# Side-chain swaps in a minibinder against BrxF

Target, the BREX-3 system P-loop-containing protein BrxF from Sphingomonadales: MLERLQQLAEDAATLKSKLILVVAYTAGGKTEILSRLAESEGMPLINVGTQLSSKLLPIPSLQRSSEVMPLLRELIDETGSQKCVIFDNIEILFEEDLRIAPVDVLKKLAHARPIVAAWPGRFQDGRLTYARTGHREHCEVPIDGAVVFELN

Starting minibinder, 74 residues: MSEEEERRIRRLLRELRRRLREIRRSGKGQMEKLQDVFDYMVELIERNKVPNEQQRAFYRVLFRLADEIQRDGQ

Here is the predicted structure of the unmutated complex.
């Protein structure tokens, strides 16, 4: 599994699709493989949940959605690396109060730098899905412009 | 999420809200209060090994608590 992900991340820098979404169905599986990828390839690993929330805290609530993209760029720049960036714990991007389109944000960031991100939902029948609340089972997300890497 | 996991997450979120009351009563500045509530949330997540998929509720509560702290300073 790791070797396949390594090759995909290497190819992303030269290919049309520079965003790789890692999907897993067991708790902690995504974090483990992303940590191993980071170590083996020397790629920066960003905990989006804690690092983005820290930067968003002092920002007034009405301004938070417009600051997400600049703050994520800042997090990437702070790594000091020119390599592919790994995003773990992106669940915060799906928080309803932020009012952003998480995949669109990730795609835009990926234009400047290939990104490997942990997907917080499922990949079923060729479709990316995630649950927003306990009452909303699944929201389908357009797959174009991203590559899906599914852990068994 | 199982009922047991839901109860555990609700208990942790109650602990976070309880800590906010203590933080709001402190004589600290607004930025210090924001940092304190954030640090406590991170501590709860790490100490209790909260999986990423269960952390969404923590970020929602965190931002609502941050809004309360910001309103206190206005």
């Amino acid at each position: 599994m790791l070797e396949r992900l390594q090759q995909l991340a290497e190819d992303a820098a030269t290919l049309k699709s520079k965003l790789i979404l890692v999907v897993a169905y067991t708790a902690g599986g995504k974090t483990e493989i992303l940590s191993r990828l980071a170590e083996s390839e020397g790629m920066p690993l960003i905990n989006v949940g804690t690092q983005l929330s820290s930067k968003l805290l002092p920002i007034p609530s009405l301004q938070r959605s417009s600051e997400v993209m600049p703050l994520l760029r800042e997090l990437i720049d702070e790594t000091g690396s020119q390599k592919c960036v790994i995003f773990d714990n992106i669940e915060i991007l799906f928080e309803e109060d932020l009012r952003i389109a998480p995949v669109d944000v990730l795609k835009k960031l990926a234009h400047a730098r290939p990104i490997v991100a942990a997907w917080p939902g499922r990949f079923q029948d060729g479709r990316l899905t995630y649950a927003r609340t306990g009452h909303r089972e699944h929201c389908e997300v357009p797959i174009d412009g991203a590559v899906v890497f599914e852990l068994n | 999420m199982s009922e047991e996991e839901e109860r555990r997450i609700r208990r942790l979120l109650r602990e976070l809200r309880r800590r906010l009351r203590e933080i709001r009563r402190s004589g600290k500045g607004q930025m210090e209060k924001l940092q304190d509530v954030f640090d406590y949330m991170v501590e709860l997540i790490e100490r209790n090994k909260v999986p990423n998929e269960q952390q969404r509720a923590f970020y929602r509560v965190l931002f609502r608590l941050a809004d309360e702290i910001q309103r206190d300073g206005q």

The binder's second and third helices face a site with a largely nonpolar stretch (target Gly49, Leu56, Leu57, Pro58, Ile92) and polar surroundings (target Arg64, Asp88, Asn89, Glu91, Glu95). All structures and binding effects here are computed; none of these binders was made or measured.

Each candidate is compared with its parent, the best design so far.

## Candidate 1

What does Y59F+R60H+F63K+A66L do to the third helix's binding face?

Prediction: Binding is greatly diminished. No reliable bound arrangement emerges. In the parent, binder Phe63 sits against target Leu56, Leu57, Ile92 and Arg64, probably a poor place for lysine's charge. Histidine could also forfeit binder Arg60's salt bridge to target Glu95.

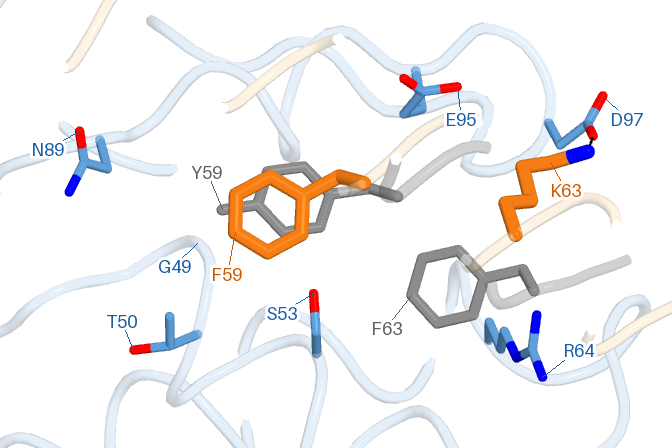
Y59F and F63K near target Gly49, Arg64 and Asn89, with old side chains gray, new ones orange and target residues blue. These views use one predicted model apiece and draw its polar contacts as dashes; a bond that most other predictions lack is treated as absent in the text.

## Candidate 2

How does F38Y+N52M+E53K+Y59F, spanning both helices, compare?

Prediction: It binds far worse. Binder Tyr38 gains a hydrogen bond to target Thr50's backbone but leaves Leu57. Methionine cannot keep binder Asn52's hydrogen bonds to target Thr31 and Asp88. Either loss could contribute.

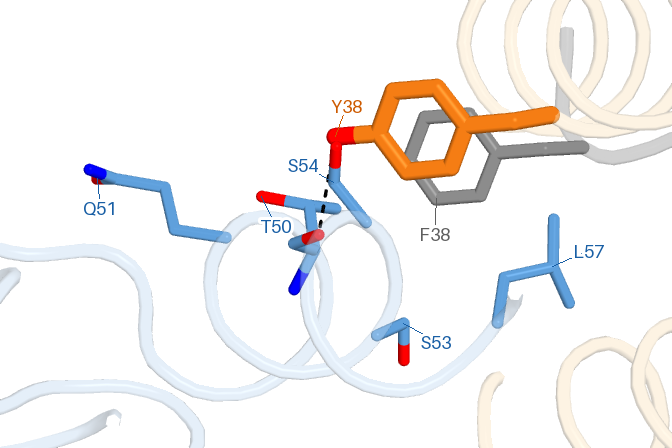
F38Y beside target Thr50, Ser53, Ser54 and Leu57.

## Candidate 3

What happens with Y59F alone?

Prediction: Binding is essentially unchanged. The hydrogen bond to target Asn89 goes, while the ring stays against Gly49 and Ile92 and adds Ser53. The hydroxyl appears dispensable, so this swap alone does not explain the earlier losses.

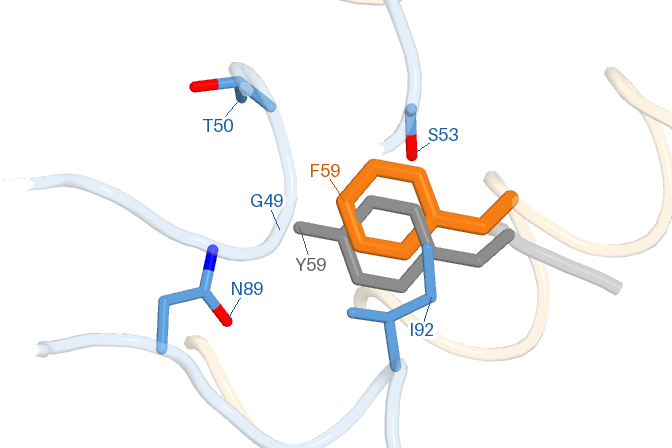
Y59F among target Gly49, Ser53, Asn89 and Ile92.

## Candidate 4

What follows from N52W, early in the third helix?

Prediction: The swap sharply diminishes binding. Tryptophan rests against target Glu91, giving up asparagine's hydrogen bonds to Thr31 and Asp88. Its bulky ring seems unable to satisfy these polar partners.

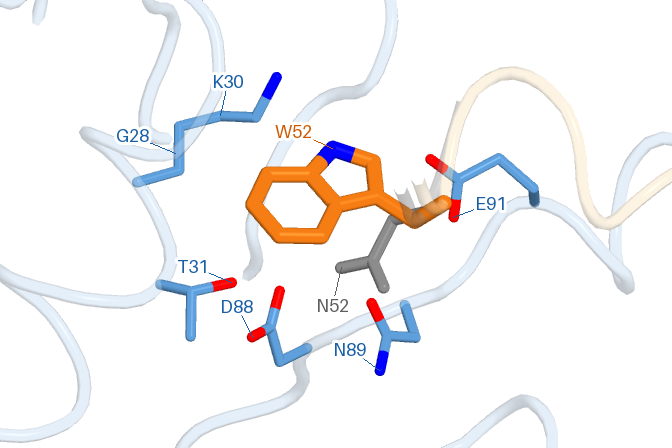
N52W near target Thr31, Asp88 and Glu91.

## Candidate 5

How does N52Y+E53R+R56K+Y59F fare?

Prediction: It boosts binding and becomes the parent. Binder Tyr52 keeps a hydrogen bond to target Asp88, and Arg53 removes a negative charge near target Glu91. Where binder Arg56 only grazed the surface, Lys56 lies along target Glu91, Phe94 and Glu95, hydrogen-bonds to Tyr130 and forms a salt bridge with Glu137. Better charge matching is plausible, though no single swap can be credited.

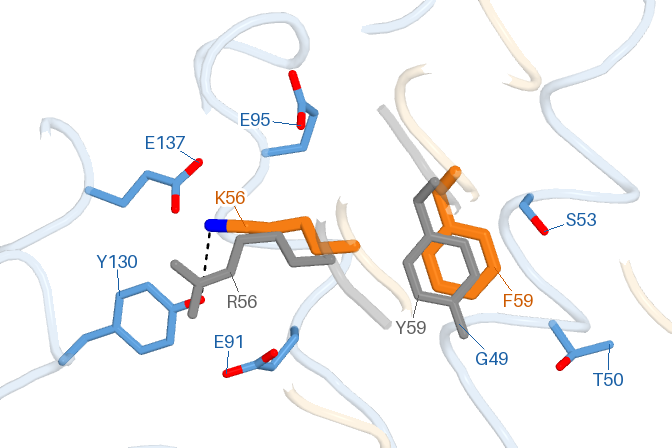
R56K and Y59F with target Gly49, Glu91, Tyr130 and Glu137.

## Candidate 6

What is the effect of Y52F+R53V+R64Q+D67E?

Prediction: This candidate binds worse. Binder Phe52 lacks the hydroxyl that bonded to target Asp88, and Glu67 loses aspartate's salt bridge to target Arg64. The other swaps remove positive charges near target Glu91 and Asp97. Any of these may contribute.

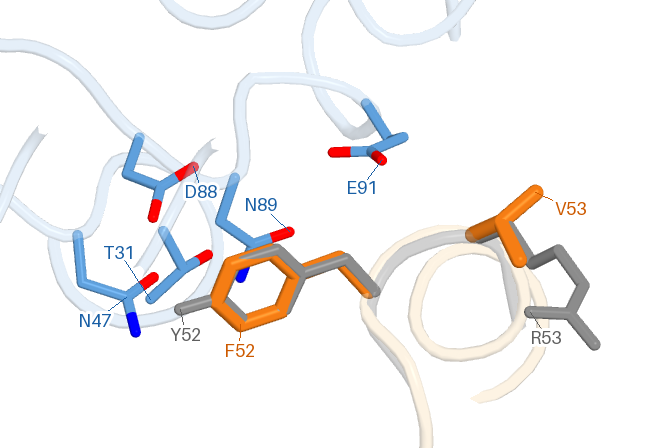
Y52F and R53V near target Asp88, Asn89 and Glu91.

## Candidate 7

What does Y52Q, trading a ring for an amide, do?

Prediction: Binding stays about level. Glutamine hydrogen-bonds to target Thr31 and Asp88, suggesting that a suitable donor matters more here than a ring. The parent keeps Tyr52.

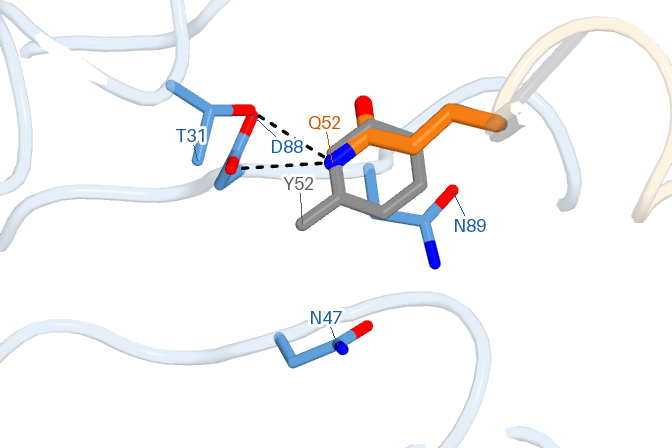
Y52Q beside target Thr31, Asp88 and Asn89.

## Candidate 8

How does A66L, late in the third helix, affect binding?

Prediction: It makes little difference. Leucine reaches target Leu57, which alanine only brushes in the parent, but binder Leu62 loses that same partner. Packing seems to be redistributed without a net gain.

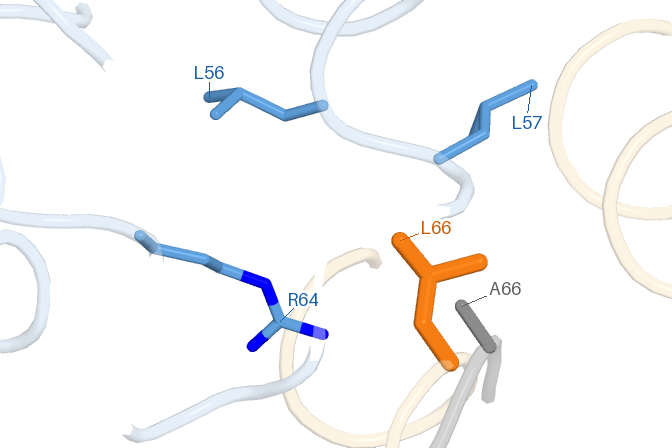
A66L near target Leu56, Leu57 and Arg64.

## Candidate 9

What comes of F63L, a smaller nonpolar side chain?

Prediction: The candidate binds better and is the new parent. Leucine keeps target Leu56 and Arg64 as neighbours, gives up Ser53 and Ile92, and adds a hydrogen bond from its backbone to that arginine. The smaller residue may let the helix settle more comfortably.

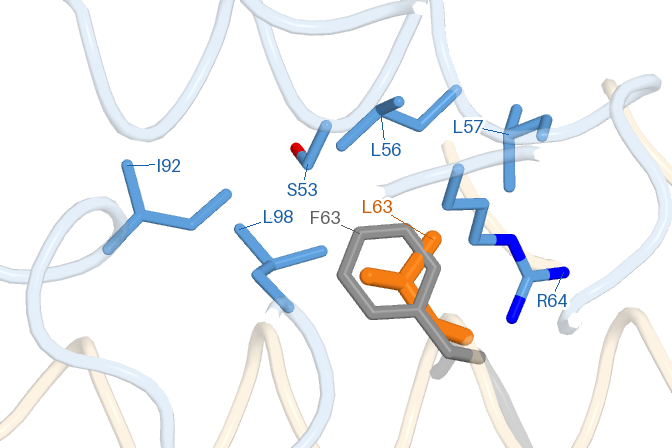
F63L among target Ser53, Leu56, Arg64 and Ile92.

## Candidate 10

Where does K56I+L62F+D67S+Q70E leave binding?

Prediction: Binding is heavily diminished. Binder Ile56 loses the salt bridge to target Glu137, and Ser67 keeps only a hydrogen bond to target Arg64. New contacts, from binder Phe62 to target Ser53 and binder Glu70 to target Pro60 and Ser61, apparently cannot compensate.

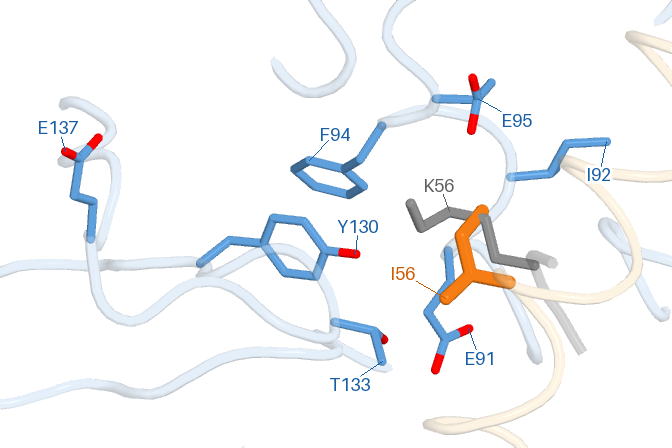
K56I near target Glu91, Ile92, Glu95 and Glu137.

## Candidate 11

What does the bulkier D67W do?

Prediction: It diminishes binding. Tryptophan lies against target Pro60 and Ser61 but abandons the salt bridge to target Arg64. Added surface seems a poor substitute for that polar link.

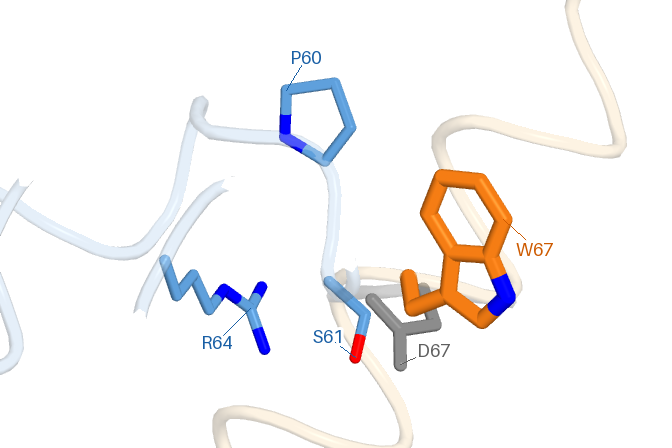
D67W beside target Pro60, Ser61 and Arg64.

## Candidate 12

How does Q55E, similar in shape but charged, compare?

Prediction: It binds worse. The hydrogen bond to target Asn89 survives, so the contacts do not explain the loss. Repulsion from target Asp88 and Glu91 is one possibility.

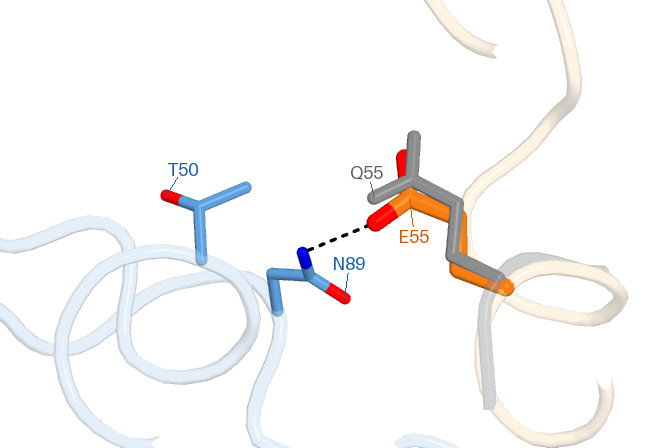
Q55E near target Thr50 and Asn89.

## Candidate 13

What happens when L65A trims the third helix?

Prediction: Binding hardly moves. Neither side chain makes lasting contact with the target, which probably explains the tolerance.

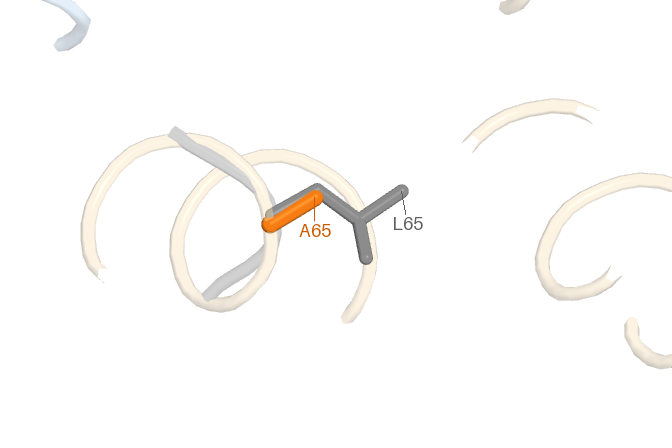
L65A, with no target residue close enough to draw.

## Candidate 14

What does removing a charge with D67N do?

Prediction: Binding is about the same. A hydrogen bond to target Arg64 replaces the salt bridge. Given the tryptophan result, a compact polar partner seems to matter more than the charge.

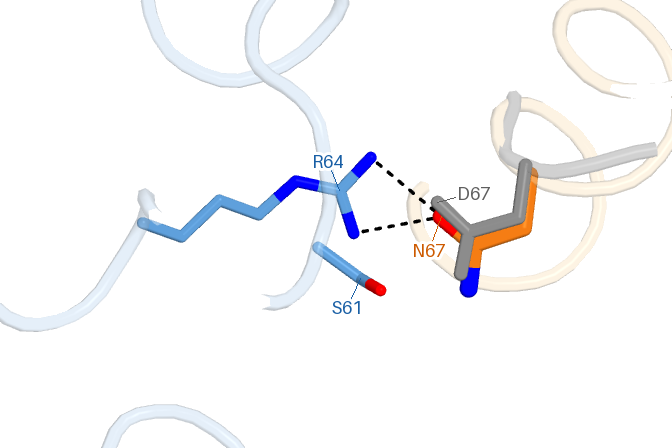
D67N with target Ser61 and Arg64.

## Candidate 15

How does V42N, in the second helix, fare?

Prediction: There is no appreciable change. Both residues merely skim target Thr50, so this position appears peripheral.

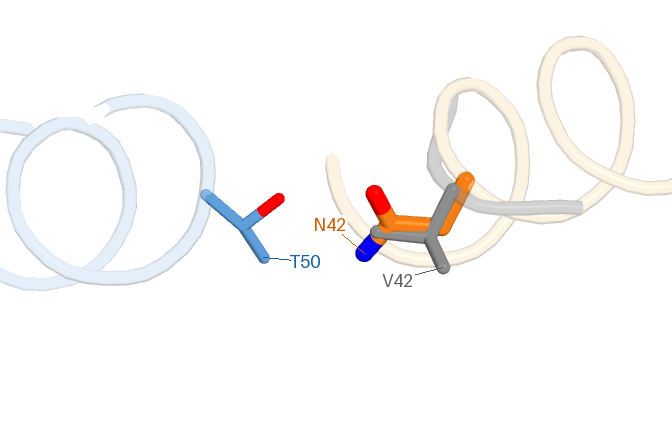
V42N near target Thr50.

## Candidate 16

What results from the more polar M31Q+F38Q+F59S+L62Y?

Prediction: This candidate binds much worse. Binder Gln31 leaves target Pro58, and Gln38 hydrogen-bonds to Ser54 but loses Thr50 and Leu57. Binder Ser59 scarcely reaches the surface its ring covered, while Tyr62 keeps target Leu57 and adds Ser53. Lost nonpolar packing is the likely cause.

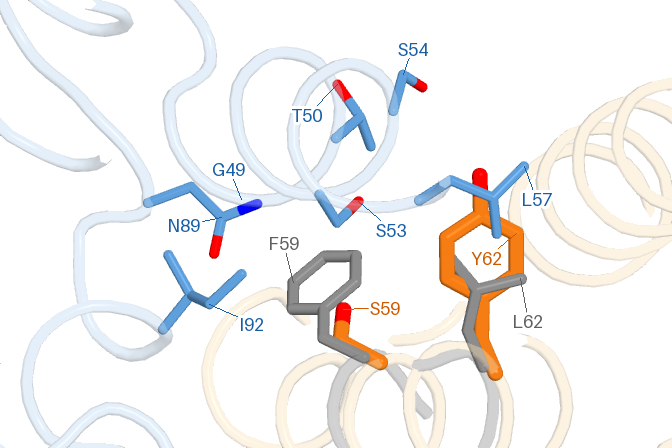
F59S and L62Y near target Gly49, Ser53, Leu57 and Ile92.

## Candidate 17

What does F59K do on its own?

Prediction: Binding is severely diminished, and no trustworthy complex is obtained. The parent's ring covers target Gly49, Thr50, Ser53 and Ile92. Lysine probably cannot match that flat surface, and its charge would be costly to bury.

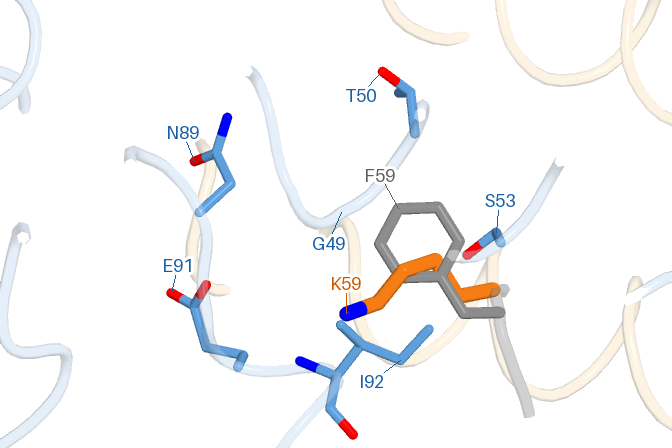
F59K among target Gly49, Thr50, Ser53 and Ile92.

## The best design

Candidate 9, carrying N52Y+E53R+R56K+Y59F+F63L, is predicted to bind far better than the start, with a confidently modelled interface.

Final sequence: MSEEEERRIRRLLRELRRRLREIRRSGKGQMEKLQDVFDYMVELIERNKVPYRQQKAFFRVLLRLADEIQRDGQ

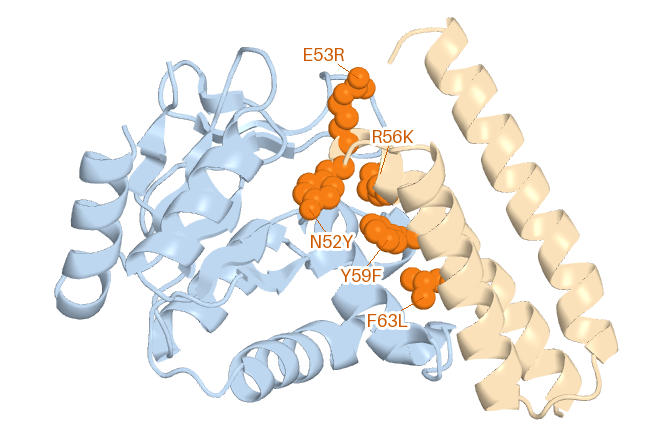
The final complex, with the target pale blue, the binder pale orange and side chains that differ from the start as orange spheres.

## What this target wants

The predictions favor a nonpolar core. Binder position 59 suits an aromatic ring over target Gly49 and Ile92, and position 63 suits leucine better than phenylalanine. Binder Met31, Leu34, Phe38 and Leu62 cover the stretch from target Thr50 to Pro58, although none was swapped alone.

Around that core, they favor matched polar groups. Binder Lys56 and Arg60 pair with target Glu137 and Glu95, and binder Arg64 with target Asp97. Position 55 prefers neutral glutamine to glutamate, and position 67 takes aspartate or asparagine opposite target Arg64. Position 52 accepts tyrosine or glutamine, both able to hydrogen-bond to target Asp88, though the final model shows tyrosine only packing there.

The predictions argue against lysine at 59, tryptophan at 52 or 67, a negative charge at 55, and making several core residues polar together. The swaps tried singly at 42, 65 and 66 offer no expected gain.